# Nanobody variants against a Pseudoxanthomonas response regulator receiver protein

The target was a response regulator receiver protein from Pseudoxanthomonas: MSAPAKVLLVEDQFELRDLLCDVLQDMGMEVRTADDGNAALRILEEWPCDVLFSDIHMPGGVDGLALAATLLERHPEARVILASGHPRYQLAPLPAGTRFLQKPFRLGQFTDLIREALPA

The starting nanobody, numbered sequentially rather than by an antibody scheme, was: EVQLVESGGGLVKPGGSLRLSCAASGRTFRIYSMAWFRQAPGKEREFVSAISRRGRTAYADSVKGRFTISRDNAKNSLYLQMNSLRAEDTAVYYCAAILIIFPDDDIQIKKYWGQGTLVTVSS

A model of the two together, with the target as the first chain:
């Protein structure tokens, strides 16, 4: 009777955000969503998560790397998955222990990464 | 193909209210996520609000607390209640229907657009 894993989903495209939220909830998770990095930071202040899934590149000054750093500083046990339309080799090095998902992606790739991020 | 017709636009003074409607025909309304976008002269079309098939809503920061999106699946209709209107809300407002499909686990997103309805907020 474990508490459901908490996932913060940060995606600016409503359609994809809505789809992935439905998928995560069907997997039995507690999900909160944000459409940019500033909204995500405000959520993290009151609702630390077990898994952060975020775009790397977002307008408004707070990107996915900053979100990951903020979360992991206070909660090093949390897991982070970062997504980008660019292949990984074209990006700056990602923080240690983060996972990467290139867009466009298959639904199975997303669910596999989420499952791998869940606590044992 | 879904067809979308917006109505309810007009001229209103700052602080006033308008209610936009979008009538859908051609396919079952329930399968779509629905959205409102707007485009001011000389600017790019921008997101205003969305409502999912299951009723989940989202709002642009600039309209939160002032605009309310709703849908009536029985009437195949989408609504946007706009209160406390400001000059910067002046734009052509577009209804959008969004269909997400999963052929062989691939995610595909299709969007269908209405013709737009003009909202002018001017003293």
């Amino acid at each position: 009777m474990s508490a459901p894993a908490k996932v913060l989903l940060v995606e600016d495209q409503f359609e994809l955000r809505d789809l992935l939220c439905d998928v995560l909830q069907d997997m039995g998770m507690e999900v909160r969503t944000a459409d940019d990095g500033n909204a995500a930071l405000r959520i993290l202040e009151e609702w630390p998560c077990d898994v952060l899934f975020s775009d790397i590149h977002m307008p408004g000054g707070v990107d996915g790397l900053a979100l990951a750093a903020t979360l992991l500083e206070r909660h090093p046990e949390a897991r982070v998955i970062l997504a980008s339309g660019h292949p990984r080799y074209q990006l700056a090095p990602l923080p240690a222990g983060t996972r990467f998902l290139q867009k466009p992606f298959r639904l199975g790739q997303f669910t596999d990464l989420i499952r791998e991020a869940l606590p044992a | 193909e879904v067809q979308l017709v917006e109505s309810g636009g007009g001229l209103v003074k700052p602080g006033g209210s308008l209610r936009l409607s979008c009538a859908a025909s051609g396919r079952t309304f329930r399968i779509y996520s629905m959205a409102w976008f707007r485009q001011a002269p000389g600017k790019e079309r921008e997101f205003v609000s969305a409502i999912s098939r299951r009723g989940r809503t989202a709002y642009a920061d600039s309209v939160k607390g002032r605009f309310t999106i709703s849908r009536d699946n029985a009437k195949n209709s989408l609504y946007l209640q706009m209160n406390s209107l400001r000059a910067e809300d002046t734009a052509v407002y577009y209804c959008a229907a969004i269909l997400i499909i999963f052929p062989d686990d691939d995610i595909q997103i299709k969007k269908y657009w209405g013709q737009g309805t003009l909202v002018t907020v001017s003293s």

Every structure and outcome here came from computational prediction, and none was measured in an experiment.

## CDR2 and the surface around target Asp18

We began by changing the binder's tyrosine 59 to leucine, in CDR2, and the variant ranked about the same. Neither side chain kept steady contact with the target. Binder Asp105 picked up a salt bridge to target Arg106 elsewhere, without evident benefit, and the starting design remained the parent sequence.

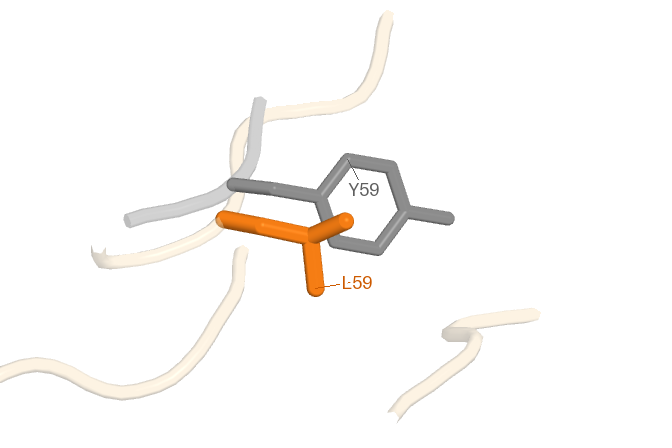
Tyrosine 59 to leucine, with the old side chain gray and the new one orange; target residues, blue in the close-ups, were too distant to draw here. Throughout, dashed lines are the polar contacts of just the one model drawn; only those that persist from model to model count as bonds in the text.

Changing serine 52 to arginine, in the same loop, gave a variant that ranked lower and was set aside. The serine had only grazed target Asp18. An arginine might seem a natural partner for that acid, but the complex could not be placed reliably, perhaps because the long side chain lacked room.

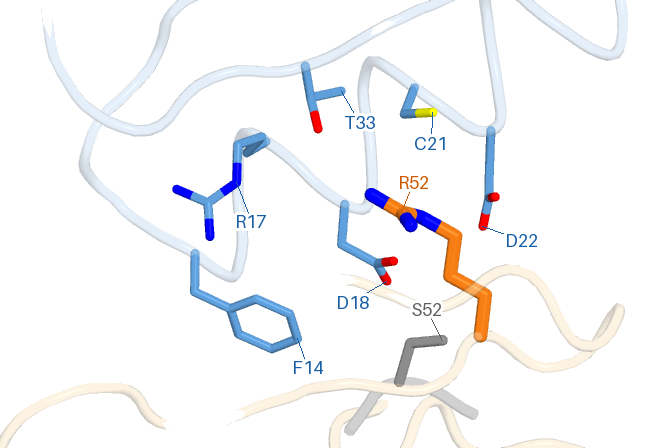
Serine 52 to arginine, near target Phe14, Arg17, Asp18, Cys21 and Asp22.

Next came alanine 58 to tyrosine, also in CDR2, and this variant was predicted to bind more tightly. Alanine had rested against target Phe14 alone. The tyrosine kept that contact, lay against target Arg17 and Asp18, and hydrogen-bonded to Asp18. A broad ring with a polar tip apparently suited this partly aromatic, partly charged patch, and Tyr58 entered the parent sequence.

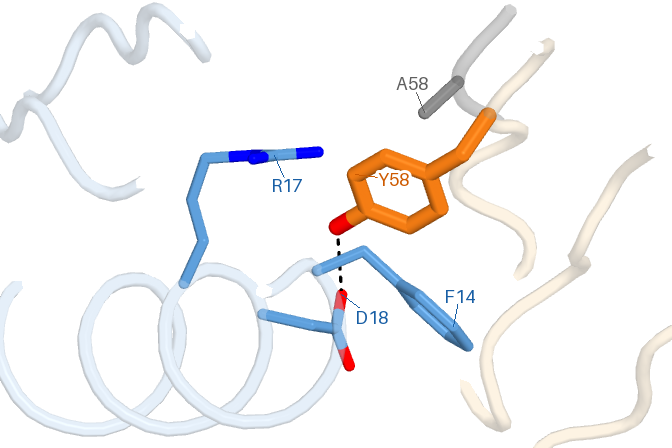
Alanine 58 to tyrosine, with target Phe14, Arg17 and Asp18.

## The acidic helix and the leucines beneath CDR3

One variant combined arginine 54 to leucine in CDR2 with isoleucine 107 to valine and lysine 111 to arginine in CDR3. It ranked far worse. In the parent sequence, Arg54 formed salt bridges with target Asp22 and Asp26, Ile107 sat against target Leu19, Phe105 and Leu107, and Lys111 paired with target Glu15. Lost charge and reduced packing were both plausible causes, but no dependable structure emerged, and the mutations were dropped together.

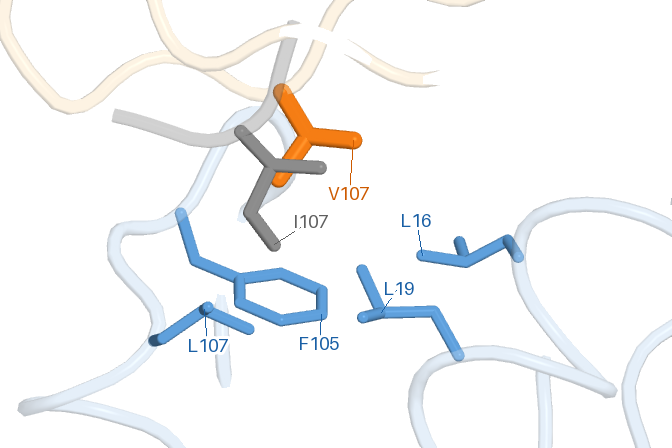
Isoleucine 107 to valine, among target Leu16, Leu19, Phe105 and Leu107.

With phenylalanine 102 to leucine, in CDR3, the design ranked higher. The ring had touched target Leu19 and Leu107, whereas the leucine touched only Leu107, so the contacts alone did not explain the gain. A smaller hydrophobic side chain may have let the loop settle more comfortably. Leu102 was carried forward.

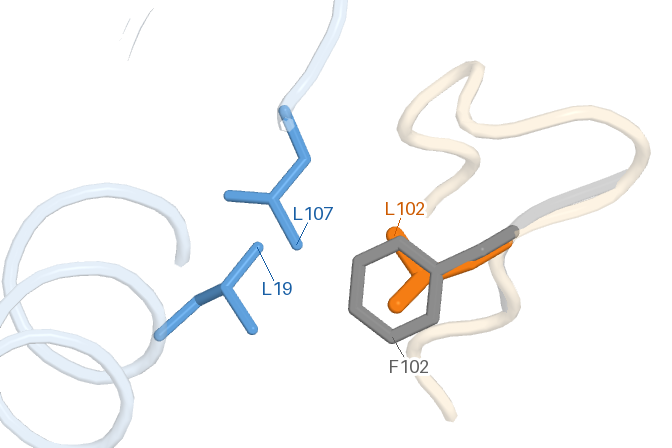
Phenylalanine 102 to leucine, beside target Leu19 and Leu107.

We then had arginine 56 to tryptophan in CDR2, with aspartate 105 to histidine and isoleucine 107 to valine in CDR3. Predicted binding was much weaker, and the parent sequence stood. Arg56 had formed salt bridges with target Asp18 and Asp22, leaned on Cys21 and hydrogen-bonded to Gln25. Asp105 had bonded to the backbone of target Leu107 and Gly108, while Ile107 met target Leu16 and Leu19. Tryptophan could not supply arginine's charge, a likely cost, but the variant's placement was too uncertain to read new contacts.

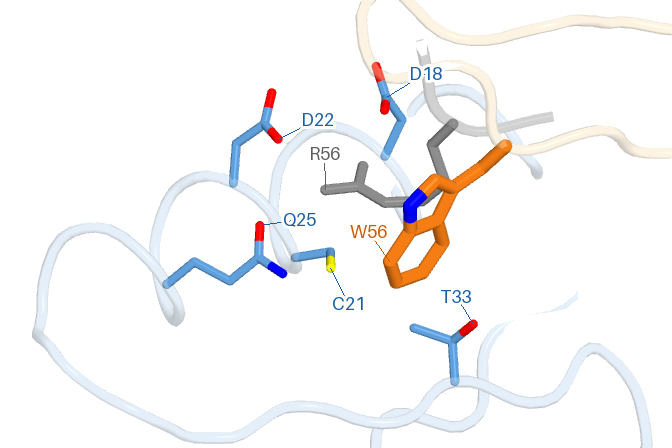
Arginine 56 to tryptophan, with target Asp18, Cys21, Asp22 and Gln25.

## Target Phe14, Leu16 and the loop around Arg106

Tyrosine 58 to aspartate came together with aspartate 104 to glycine and aspartate 105 to glycine, and the variant ranked far lower. Asp58 still touched target Phe14 and made a salt bridge with Arg17, but the tyrosine's contacts with Asp18 were gone. Binder Phe47 and Ile98 also left target Phe14, while binder Ile100 reached target Glu15.

In CDR3, Gly104 made a backbone hydrogen bond to target Arg106. Gly105 kept the backbone bond to target Leu107 but lost the packing there and the bond to Gly108. Thinner packing or a looser loop could have been responsible, and none of these mutations was kept.

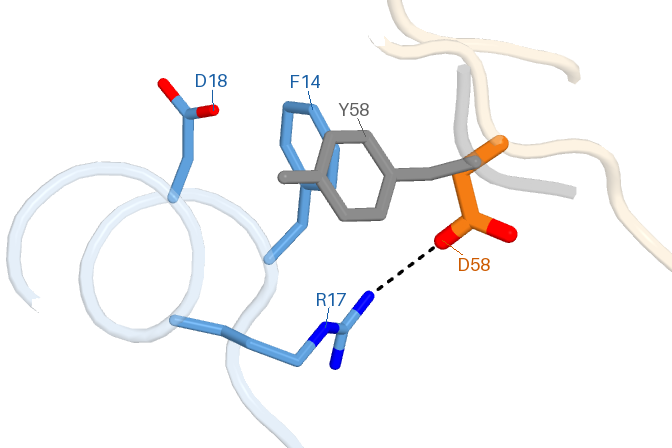
Tyrosine 58 to aspartate, with target Phe14, Arg17 and Asp18.

What about isoleucine 107 to valine on its own? It ranked much worse, so isoleucine stayed. The binder's isoleucine had reached target Leu16 and Leu19, while valine, one carbon smaller, reached only Leu19. That suggested a hydrophobic recess that needed filling closely. This mutation might also have accounted for much of the loss in the earlier combinations containing it.

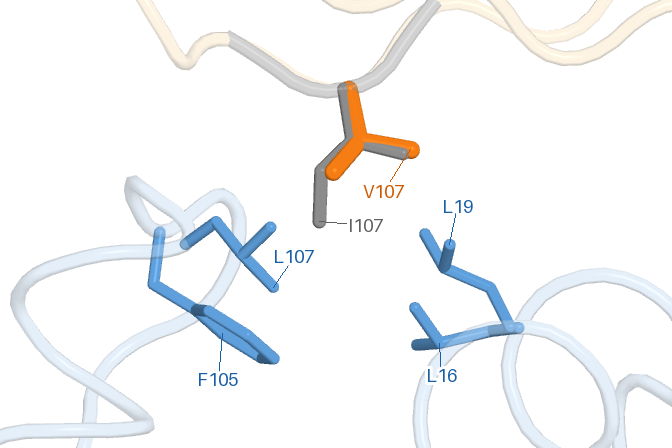
Isoleucine 107 to valine, with target Leu16, Leu19, Phe105 and Leu107.

Another variant carried tyrosine 58 to alanine, aspartate 105 to glycine and aspartate 106 to tryptophan. It ranked better and became the parent sequence. Where Asp106 had merely brushed target Arg106, the tryptophan spread across target Pro104, Phe105 and Arg106. Gly105 retained only the backbone hydrogen bond with target Leu107, which required no side chain.

Meanwhile, Ala58 kept target Phe14 but gave up Arg17 and Asp18, and binder Phe47 and Ile98 lost touch with Phe14. The large ring on the target loop plausibly outweighed those losses, although the variant did not separate the mutations' contributions.

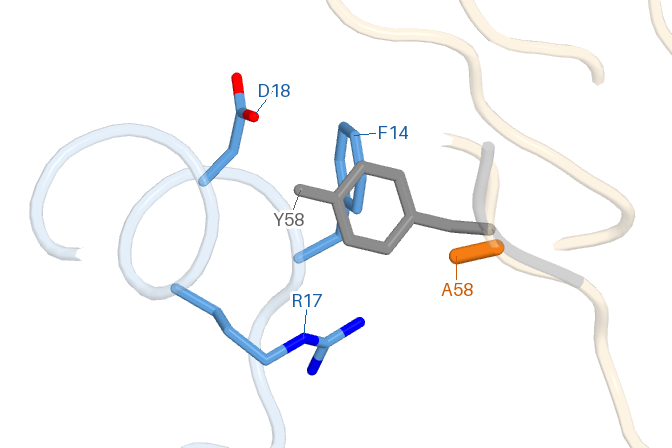
Tyrosine 58 to alanine, beside target Phe14, Arg17 and Asp18.

## Target Glu15 and its neighbors

Within CDR3, isoleucine 100 to tyrosine, glycine 105 to glutamine and isoleucine 109 to glutamine produced a design predicted to bind far more weakly. Ile100 had covered target Leu19, Gly105 had bonded to the backbone of target Leu107, and Ile109 had lain along target Glu15. The prediction offered no trustworthy arrangement for the variant, which was discarded. Putting polar groups where isoleucines had packed may have contributed.

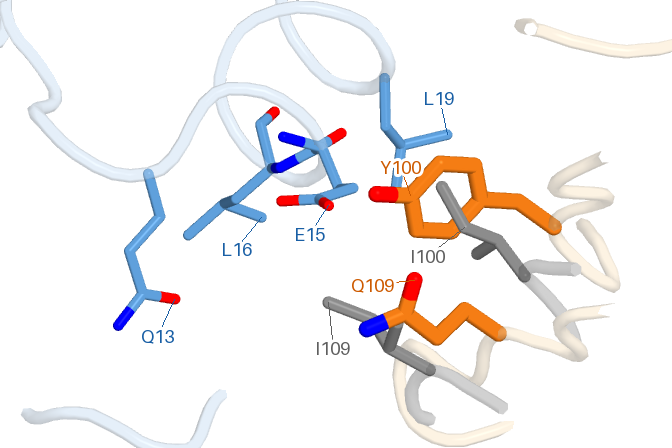
Isoleucine 100 to tyrosine and isoleucine 109 to glutamine, with target Gln13, Glu15, Leu16 and Leu19.

Alanine 50 to tyrosine and arginine 53 to alanine, in CDR2, were joined by isoleucine 109 to asparagine. The combination ranked far lower and was not retained. Ala50 had sat against target Phe14, Arg53 had paired with target Asp22, and Ile109 had rested on target Glu15. Without a reliable model of the new complex, crowding, a missing salt bridge and lost packing all remained possible explanations.

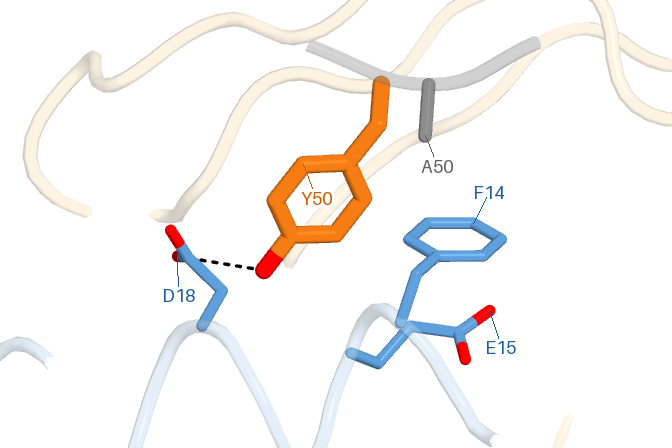
Alanine 50 to tyrosine, near target Phe14, Glu15 and Asp18.

## Charged partners along the target helix and loop

The next variant had isoleucine 51 to tyrosine in CDR2, plus aspartate 104 to isoleucine and glycine 105 to glutamate in CDR3. It ranked much worse, leaving the parent sequence unchanged. Position 51 lost its faint contact with target Phe14, and position 104 lost its backbone hydrogen bond to target Arg106. Glu105 leaned on that arginine and kept the backbone bond with target Leu107, but binder Leu102 came away from Leu107. The loop may have shifted, though no single mutation could be blamed.

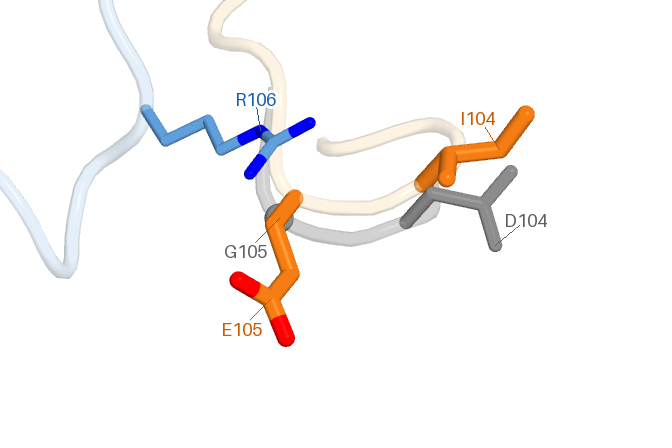
Glycine 105 to glutamate and aspartate 104 to isoleucine, beside target Arg106.

A lone mutation, arginine 56 to tyrosine, left the design predicted to bind much more weakly. Arginine had engaged target Asp18, Cys21, Asp22 and Gln25, whereas tyrosine held no consistent contact. This acidic stretch seemed to call for a long, positively charged side chain, a reading that also fitted the earlier tryptophan variant. Arg56 stayed.

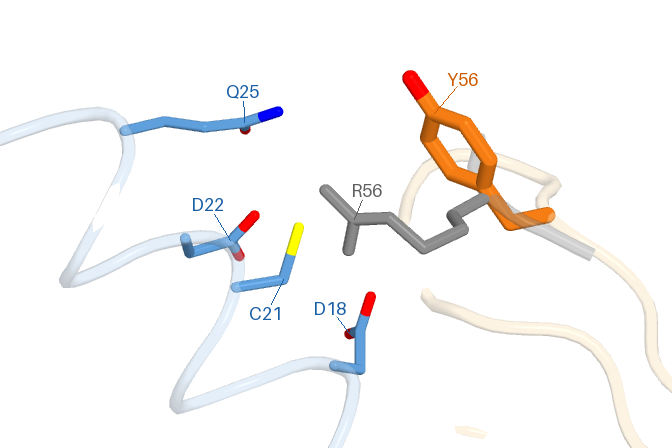
Arginine 56 to tyrosine, with target Asp18, Cys21, Gln25 and Asp22.

When the mutation was lysine 111 to aspartate, in CDR3, the design ranked far lower. The salt bridge to target Glu15 disappeared, as did binder Ile109's packing on that residue. Binder Ser52 and Ile100 gained contacts with target Phe14 and Glu15, respectively, without making up the difference. Reversing the charge probably turned attraction into repulsion, and the lysine was kept.

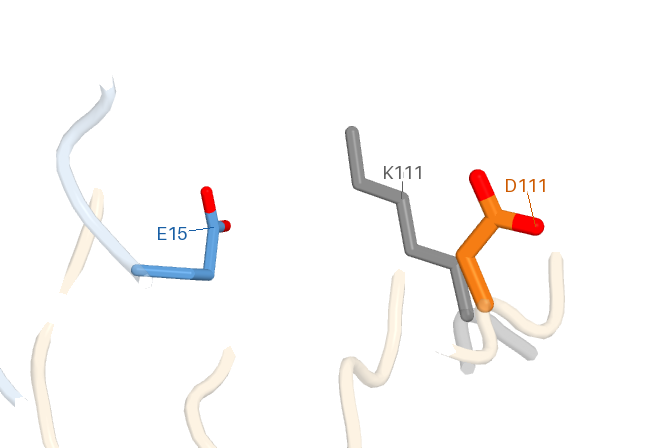
Lysine 111 to aspartate, with target Glu15.

Arginine 54 to glycine, tryptophan 106 to glycine and lysine 111 to arginine together ranked far worse than the parent sequence and were dropped. Gly54 lost the salt bridges to target Asp22 and Asp26, and Gly106 only skimmed target Arg106 where the ring had covered the loop. Arg111 preserved the bridge to target Glu15, so the glycines looked the likelier causes, though neither was tested alone.

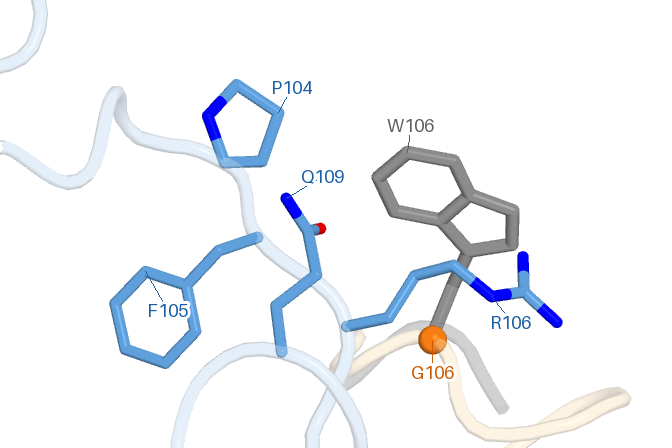
Tryptophan 106 to glycine, with target Pro104, Phe105, Arg106 and Gln109.

Changing tryptophan 106 to leucine by itself gave a design that ranked lower. Leucine still met target Pro104, Phe105 and Arg106, but presumably covered them less fully than the broad, flat ring. Elsewhere, binder Ser52 gained contact with target Phe14, and binder Lys111 lost its salt bridge to target Glu15, which may also have mattered. The tryptophan remained.

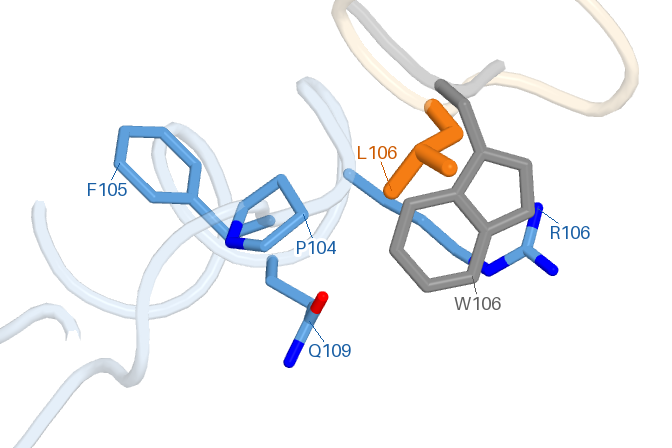
Tryptophan 106 to leucine, against target Pro104, Phe105 and Arg106, with Gln109 also drawn.

## The whole interface

The best design overall ranked far higher than the start, with a moderately confident predicted interface. It carried phenylalanine 102 to leucine, aspartate 105 to glycine and aspartate 106 to tryptophan, with position 58 back at alanine.

Its sequence was: EVQLVESGGGLVKPGGSLRLSCAASGRTFRIYSMAWFRQAPGKEREFVSAISRRGRTAYADSVKGRFTISRDNAKNSLYLQMNSLRAEDTAVYYCAAILIILPDGWIQIKKYWGQGTLVTVSS

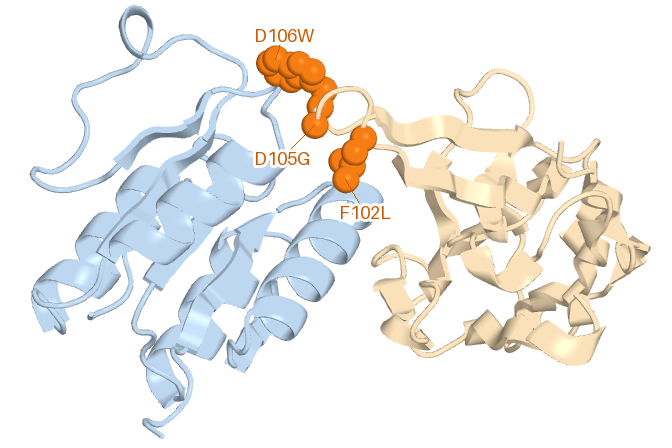
The final complex, with the target pale blue, the binder pale orange and the side chains that differed from the start as orange spheres.

So what did this target want from a binder? Along its acidic helix, the predictions favored positive charge: binder Arg56 facing target Asp18 and Asp22, and binder Lys111 facing target Glu15. Binder Arg53 and Arg54 extended that pairing, though they were changed only in combinations.

In CDR3, the predictions favored hydrophobic side chains of particular sizes: isoleucine at 107 to reach target Leu16 and Leu19, tryptophan at 106 across target Pro104 to Arg106, and leucine over phenylalanine at 102. Binder Ile100 and Ile109 added packing, while positions 104 and 105 held the target through backbone hydrogen bonds. At binder position 58, tyrosine helped on its own, although the best design did without it.

The predictions argued most directly against tyrosine at 56, an acid at 111, smaller side chains at 106 or 107, and arginine at 52. Positive charge, then, appeared useful only where it had the room and the reach to meet a target acid.